# Mutating a nanobody against FlgN

The starting design is a 124-residue nanobody that sits against a helical surface of FlgN from Candidatus Kryptonia. The target sequence may cover just one domain of the protein.

Target: MESAKAKELLLEFKDKLKLFKSIAKEKQTAIIEFDHDRLEDIIGQEELLLEEISELEKKFISDFGRNNLKTLIEDNVELKMLRTDLEREIEEIKKLSAENKYLISHSLVFVRKLIELYGGENKINVKV

Starting nanobody: QVQLQESGGGLVQAGGSLRLSCAASEHSLRGLTLGWFRQAPGKEREFVAAIGAYRLRTYYADSVKGRFTISRDNAKRTQYLQMSSLKPEDTAVYYCAAGVATPYYDPEELYHYWGQGTQVTVSS

This is the structural model for those sequences.
């Protein structure tokens, strides 16, 4: 009963994390290609999905409490496998996010150098 | 996991109109690009229309532009395809889909959830 509800929520978490990983990959492509219009859509989609993930976390805390969930997972092989899957997805997302942050930062440095060469004091402010 | 179900298909005369619906049972469609694809007998599945999650931009295949309209209602977890001026060549199984694709033509692989399909038949 409690295990079945926990499994359902962990599967939903896994699903949302896989979607977020897919968005992070598409974000990387848009950054590399300098596709600003596509990047704006992807960033908006990313923000909406993060809100969904946050709501799911709140539901977990409301339904189980942080400490009780830990015990429940340790006693159930299926839940332990799901936890491992989630951890893997989170690590992949962290790697993609760091790569994307680096790529954006490099692009900003290049734009600043172009502005300096042409003598402009107007800086392009890219919110990403 | 998101489960999609199409409805509203059927038989219609050429020049007629039909409205397809696609509902998600228990999961939010918020943050997902929504789309429609179709597959005629003996042909590859092809893109029809999409609507984005953020700016709600729409995109249509050239063959349906001006005749079909896609829309979404996130509160009802539903998307719609309004089809007008139907032609016999619009006859196909129509599939709704959801994923992380942007609101222009993207590969099917970026649509993660698919419905079972609904038959639309346009008689001459």

All structures and binding effects here are computed predictions, with no laboratory measurement behind them. Numbering runs sequentially along each chain and follows no antibody scheme.

All three binding loops take part. In CDR1, Arg30 forms salt bridges with target Glu51 and Glu52, and the Gly31 backbone hydrogen-bonds to target Gln45. In CDR2, Arg55 and Arg57 face an acidic patch made of target Asp37, Glu40 and Asp41. CDR3 lays Val100 on target Leu19, Ser22 and Ile23, Thr102 on target Arg38 and Ile42, and Tyr113 on target Asp15 and Leu19.

Each mutant changes the nanobody and is made from, and compared with, the best design so far.

## Glycine 31 to leucine

Predicted binding is much weaker with glycine 31 changed to leucine. The glycine bonds to target Gln45 through its backbone, but the mutant has no reliable pose to inspect. A bulky side chain may not fit where CDR1 comes this close to the helix.

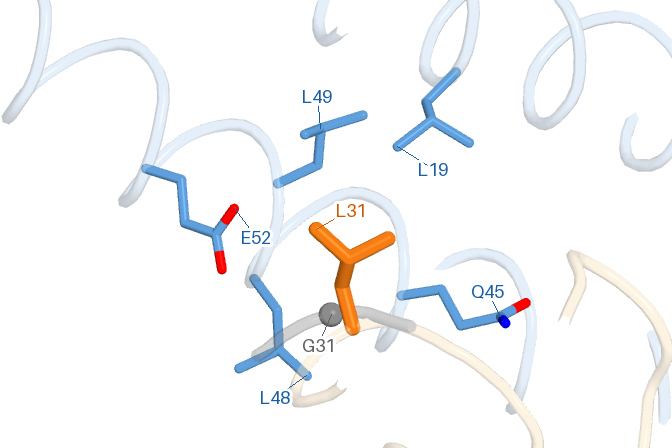
Glycine 31 to leucine near target Gln45, Leu48, Leu49 and Glu52, with the old residue gray, the new one orange and target residues blue. The close-ups each come from a single predicted structure, whose polar contacts are dashed; only those that persist from model to model count as bonds in the text.

## Threonine 102 to alanine

Changing threonine 102 to alanine in CDR3 brings a large predicted loss. Threonine rests against target Arg38 and Ile42, and with alanine the nanobody cannot be placed with confidence. The shorter side chain probably gives up useful packing.

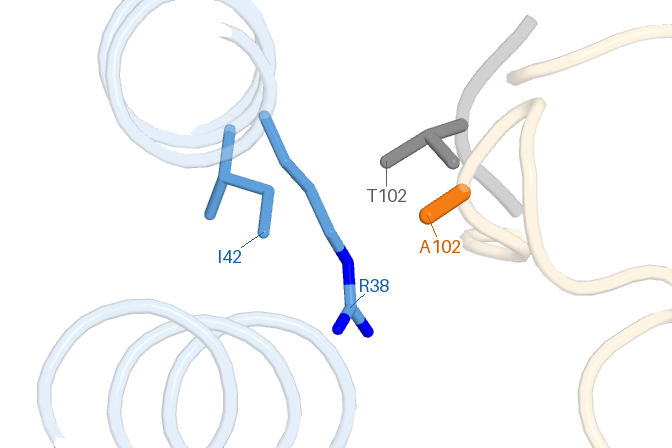
Threonine 102 to alanine, with target Arg38 and Ile42.

## Alanine 53 to valine

Alanine 53 to valine, in CDR2, greatly weakens predicted binding. Alanine only grazes target Gln45 and Leu48, and the mutant's placement is uncertain. Valine branches close to the backbone, so it may crowd the interface or distort the loop.

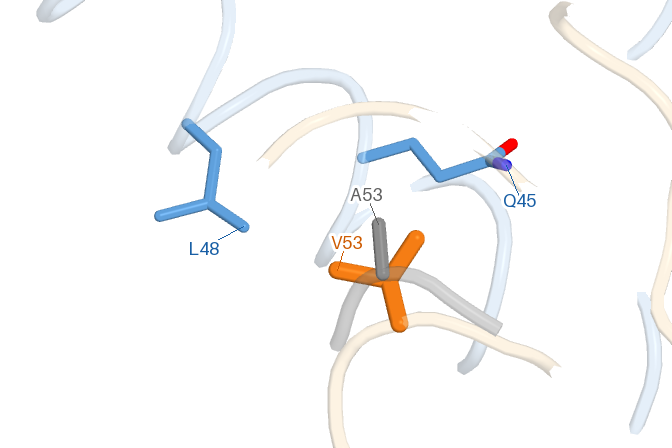
Alanine 53 to valine beside target Gln45 and Leu48.

## Tyrosine 104 to glutamate

Tyrosine 104 to glutamate, in CDR3, strengthens predicted binding and is carried forward. The tyrosine lies against target Arg38, whereas glutamate makes no lasting contact, and binder Thr102 also comes off target Ile42. An attraction to the arginine is a tempting explanation, but no salt bridge appears, and the contacts do not account for the gain.

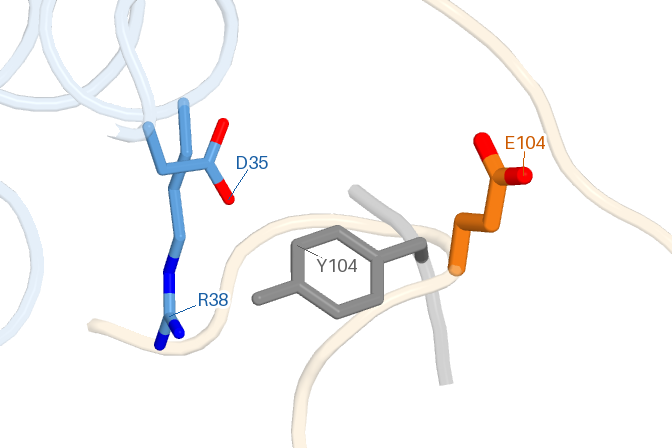
Tyrosine 104 to glutamate, with target Asp35 and Arg38.

## Serine 28 to leucine

With serine 28 changed to leucine in CDR1, predicted binding is far weaker. Serine hydrogen-bonds to target Glu52, while leucine has no hydroxyl and finds no stable partner. Elsewhere, binder Tyr113 loses its packing against target Asp15, and binder Glu104 approaches the like-charged target Asp37. Both the missing bond and these shifts may contribute.

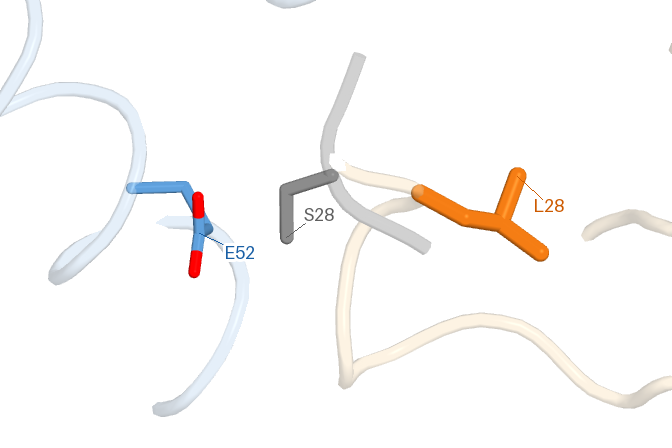
Serine 28 to leucine near target Glu52.

## Leucine 32 to isoleucine

Leucine 32 to isoleucine gives a predicted loss. This CDR1 leucine brushes target Leu19 and Gln45. Isoleucine sits more firmly on that Leu19, and binder Ser28 gains a backbone hydrogen bond with target Lys16. However, binder Arg57 loses a salt bridge to target Asp41, which may outweigh the local gains.

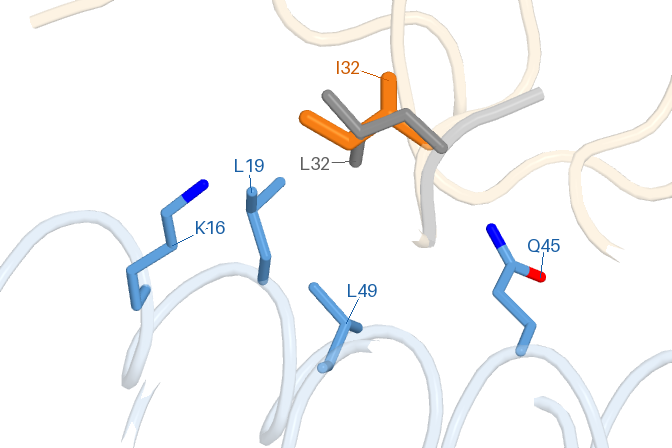
Leucine 32 to isoleucine among target Lys16, Leu19, Gln45 and Leu49.

## Glycine 31 to serine and glutamate 104 to arginine

Together, glycine 31 to serine and glutamate 104 to arginine give a predicted gain, and both are kept. Binder Ser31 retains the backbone bond to target Gln45, nestles against target Leu48 and Leu49, and adds backbone and side-chain hydrogen bonds to target Glu52. Binder Arg30 gives up its contacts with that glutamate.

Binder Arg104, like the glutamate it replaces, has no steady partner. The contacts therefore point toward the small, polar serine, although this mutant cannot separate the two mutations.

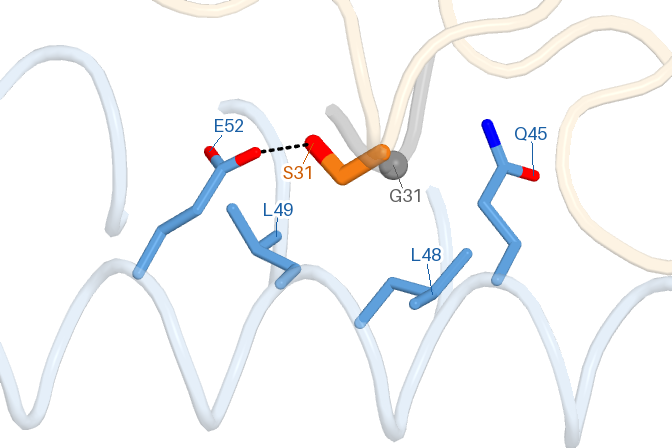
Glycine 31 to serine, with target Gln45, Leu48, Leu49 and Glu52.

## Arginine 55 to asparagine

Predicted binding is weaker after changing arginine 55 to asparagine in CDR2. Arginine forms salt bridges with target Asp37, Glu40 and Asp41, while asparagine manages only a hydrogen bond to the last of these. Binder Arg57 also loses its bridge to target Asp37. This acidic patch seems to need both reach and positive charge.

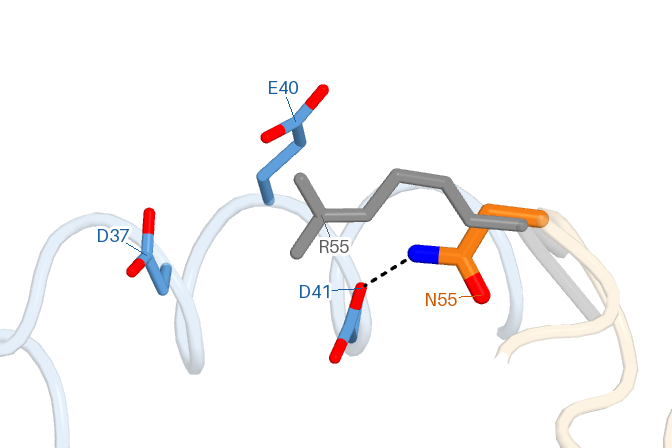
Arginine 55 to asparagine facing target Asp37, Glu40 and Asp41.

## Proline 103 to glycine

Changing proline 103 to glycine makes predicted binding stronger, and this becomes the best design so far. Proline has no lasting target contact and glycine merely skims target Arg38, but their CDR3 neighbors rearrange. Binder Thr102 gains packing against target Asp41 and a hydrogen bond to target Gln45, and binder Arg104 forms a salt bridge with target Glu26.

Binder Asp106 also leaves the like-charged target Glu26. In exchange, binder Gly99 loses its bond to target Gln45 and binder Val100 comes off target Leu19. Removing proline's rigid ring probably lets the loop settle more favorably.

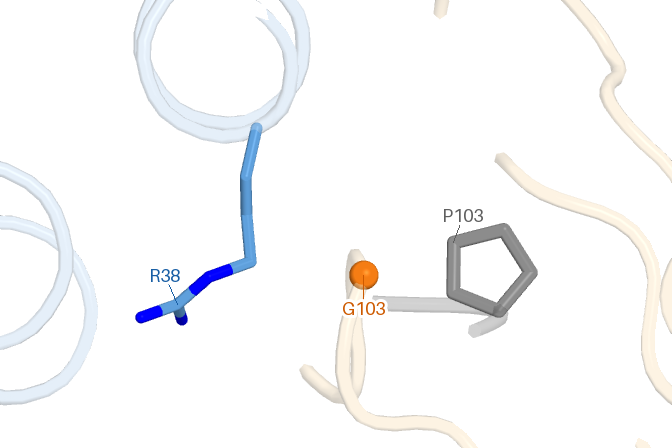
Proline 103 to glycine near target Arg38, with the old binder laid onto the new pose.

## Glycine 103 to glutamate and tyrosine 113 to valine

Glycine 103 to glutamate plus tyrosine 113 to valine, both in CDR3, produces a large predicted loss. The glutamate touches target Arg38 but lies near target Asp35 and Asp37, which should repel it. Valine loses the tyrosine's hydrogen bond to target Asp15 and its packing there and on target Leu19. Binder Thr102 also loses its newly gained contacts. Either mutation, or both, could be responsible.

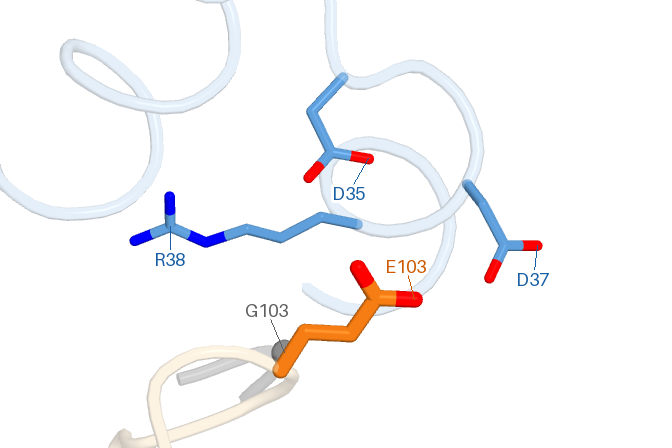
Glycine 103 to glutamate, with target Asp35, Asp37 and Arg38.

## Glycine 99 to glutamine

Glycine 99 to glutamine leaves predicted binding much weaker. Either residue makes only slight contact with target Gln45, so the cause may be a change in CDR3's shape. New hydrogen bonds appear elsewhere, but binder Thr102 loses its bond to target Gln45, binder Ser31 its backbone bond to target Glu52, and binder Arg55 its packing against target Glu40.

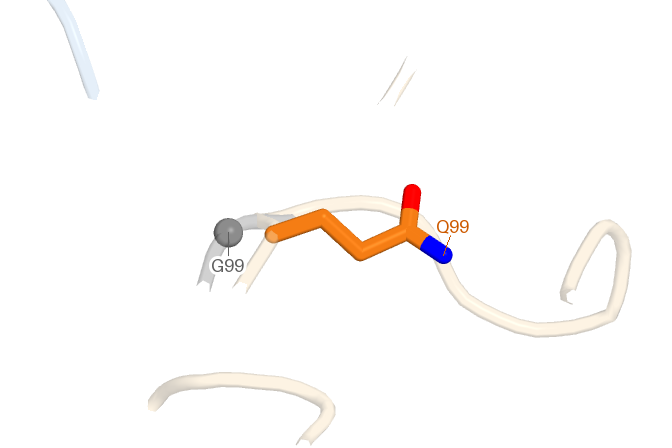
Glycine 99 to glutamine, with no target residue close enough to draw.

## Tyrosine 54 to lysine

A predicted loss follows from changing tyrosine 54 to lysine in CDR2. Lysine keeps the tyrosine's contact with target Gly44, reaches target Leu48 and forms a salt bridge with target Glu47. Yet binder Arg55 and Arg57 both let go of target Asp37. The new charge pair apparently does not make up for the old ones.

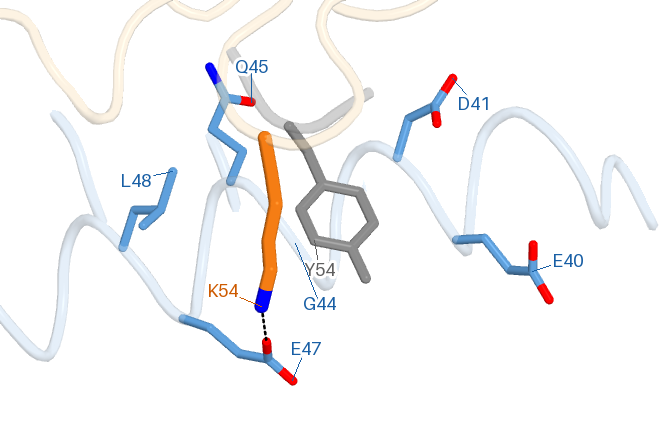
Tyrosine 54 to lysine, with target residues including Gly44, Glu47 and Leu48.

## Serine 31 to tryptophan and tyrosine 54 to glutamate

Predicted binding falls steeply when serine 31 to tryptophan is combined with tyrosine 54 to glutamate. Tryptophan spreads over target Leu19, Leu48, Leu49 and Glu52 but lacks serine's hydrogen bonds to the last. Binder Glu54 lies on target Gly44 and Leu48, bringing negative charge to an acidic face.

Binder Leu32 comes off target Leu19, and binder Arg55 off target Asp37. Crowding and repulsion are both plausible, and their shares cannot be separated.

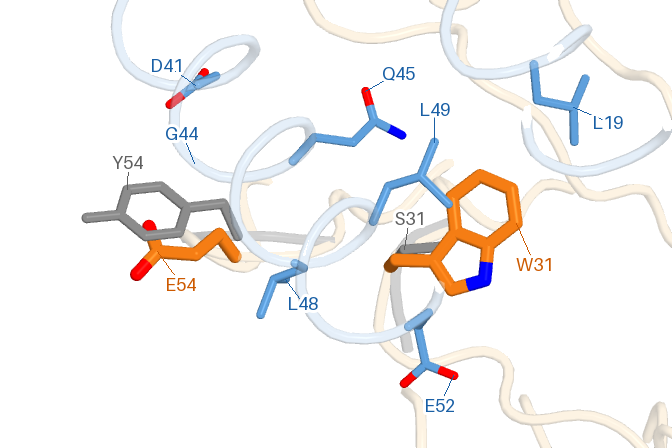
Serine 31 to tryptophan and tyrosine 54 to glutamate, with target residues including Leu19, Gly44, Leu48 and Glu52.

## Alanine 53 to glutamate

Alanine 53 to glutamate weakens predicted binding. Glutamate presses against target Gln45 and Leu48, which alanine hardly reaches, and binder Gly99 and Val100 gain contacts too. These additions do not explain the loss. Since valine also fares poorly, the position may simply prefer a small residue.

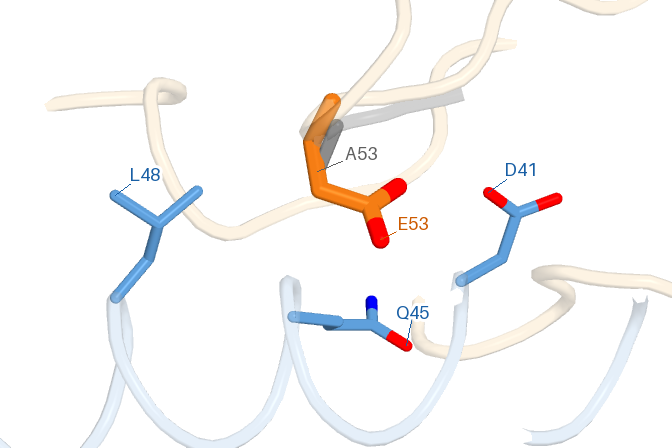
Alanine 53 to glutamate near target Asp41, Gln45 and Leu48.

## Threonine 33 to leucine and tyrosine 113 to methionine

Pairing threonine 33 to leucine with tyrosine 113 to methionine causes a large predicted loss. Beforehand, Thr33 in CDR1 lightly touches target Gln45, and Tyr113 in CDR3 holds target Asp15 and Leu19. The mutant has no dependable pose. Both mutants that remove this tyrosine do badly, which suggests it matters, but each carries another mutation.

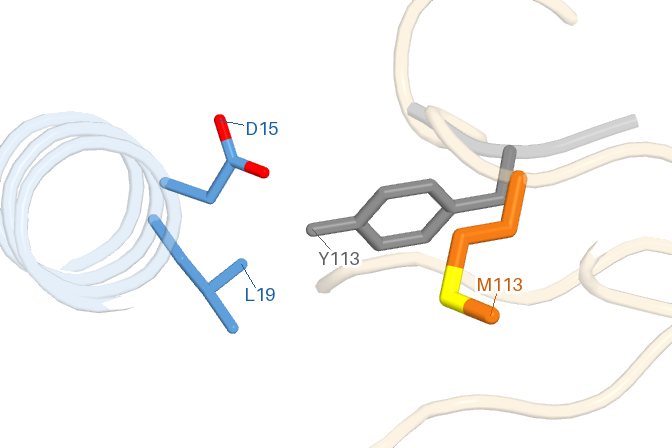
Tyrosine 113 to methionine, with target Asp15 and Leu19.

## Arginine 104 to asparagine

Predicted binding is essentially unchanged by arginine 104 to asparagine, so arginine stays. It forms a salt bridge with target Glu26 but also lies against the positively charged target Arg38. Asparagine only grazes that residue, while binder Thr102 gains a backbone hydrogen bond to it. The lost attraction and relieved repulsion may roughly cancel.

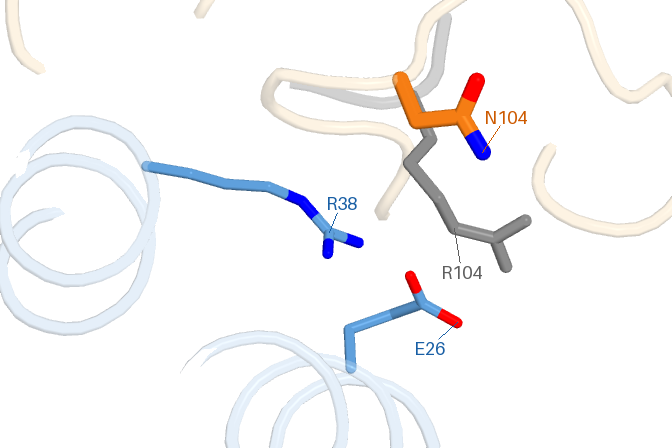
Arginine 104 to asparagine, with target Glu26 and Arg38.

## Leucine 110 to glutamate

Leucine 110 to glutamate, in CDR3, makes predicted binding weaker. Leucine rests against target Glu26, and the mutation replaces that packing with neighboring negative charges. Binder Arg104 also comes off target Arg38. Repulsion probably outweighs the contacts that CDR1 picks up.

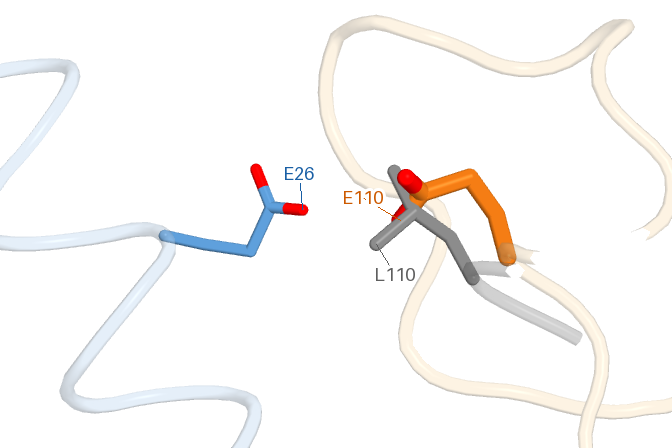
Leucine 110 to glutamate beside target Glu26.

## The best design and what FlgN wants

Best design overall: QVQLQESGGGLVQAGGSLRLSCAASEHSLRSLTLGWFRQAPGKEREFVAAIGAYRLRTYYADSVKGRFTISRDNAKRTQYLQMSSLKPEDTAVYYCAAGVATGRYDPEELYHYWGQGTQVTVSS

It differs from the start by glycine 31 to serine, proline 103 to glycine and tyrosine 104 to arginine. Its predicted binding is far stronger, and its interface is modelled with confidence.

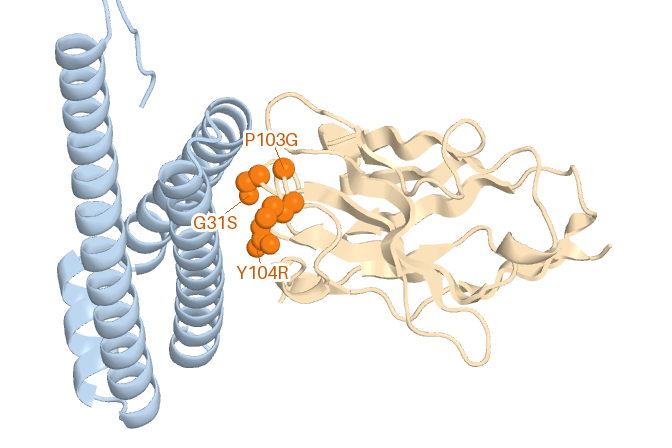
The final complex, with the target pale blue, the binder pale orange and side chains that differ from the start as orange spheres.

The predictions favor long, positive side chains at binder positions 55 and 57, facing target Asp37, Glu40 and Asp41, with binder Arg30 pairing with target Glu51. Around target Gln45 and Glu52 they favor small hydrogen-bonding residues: threonine at binder position 102, serine at 28 and probably serine at 31.

Binder Leu32, Val100, His112 and Tyr113 cover the helix around target Leu19, and the tyrosine's ring and hydroxyl both look useful. Tyrosine is preferred to lysine at binder position 54, and leucine to glutamate at 110. The predictions also favor alanine at 53 and glycine at 99 and 103, while 104 accepts varied polar residues.

They argue against bulk at binder positions 31, 53 and 99, and against negative charge next to target Glu26 or the patch around target Asp37. Be wary, too, of a mutation that adds a local contact while pulling the CDR2 arginines off their partners.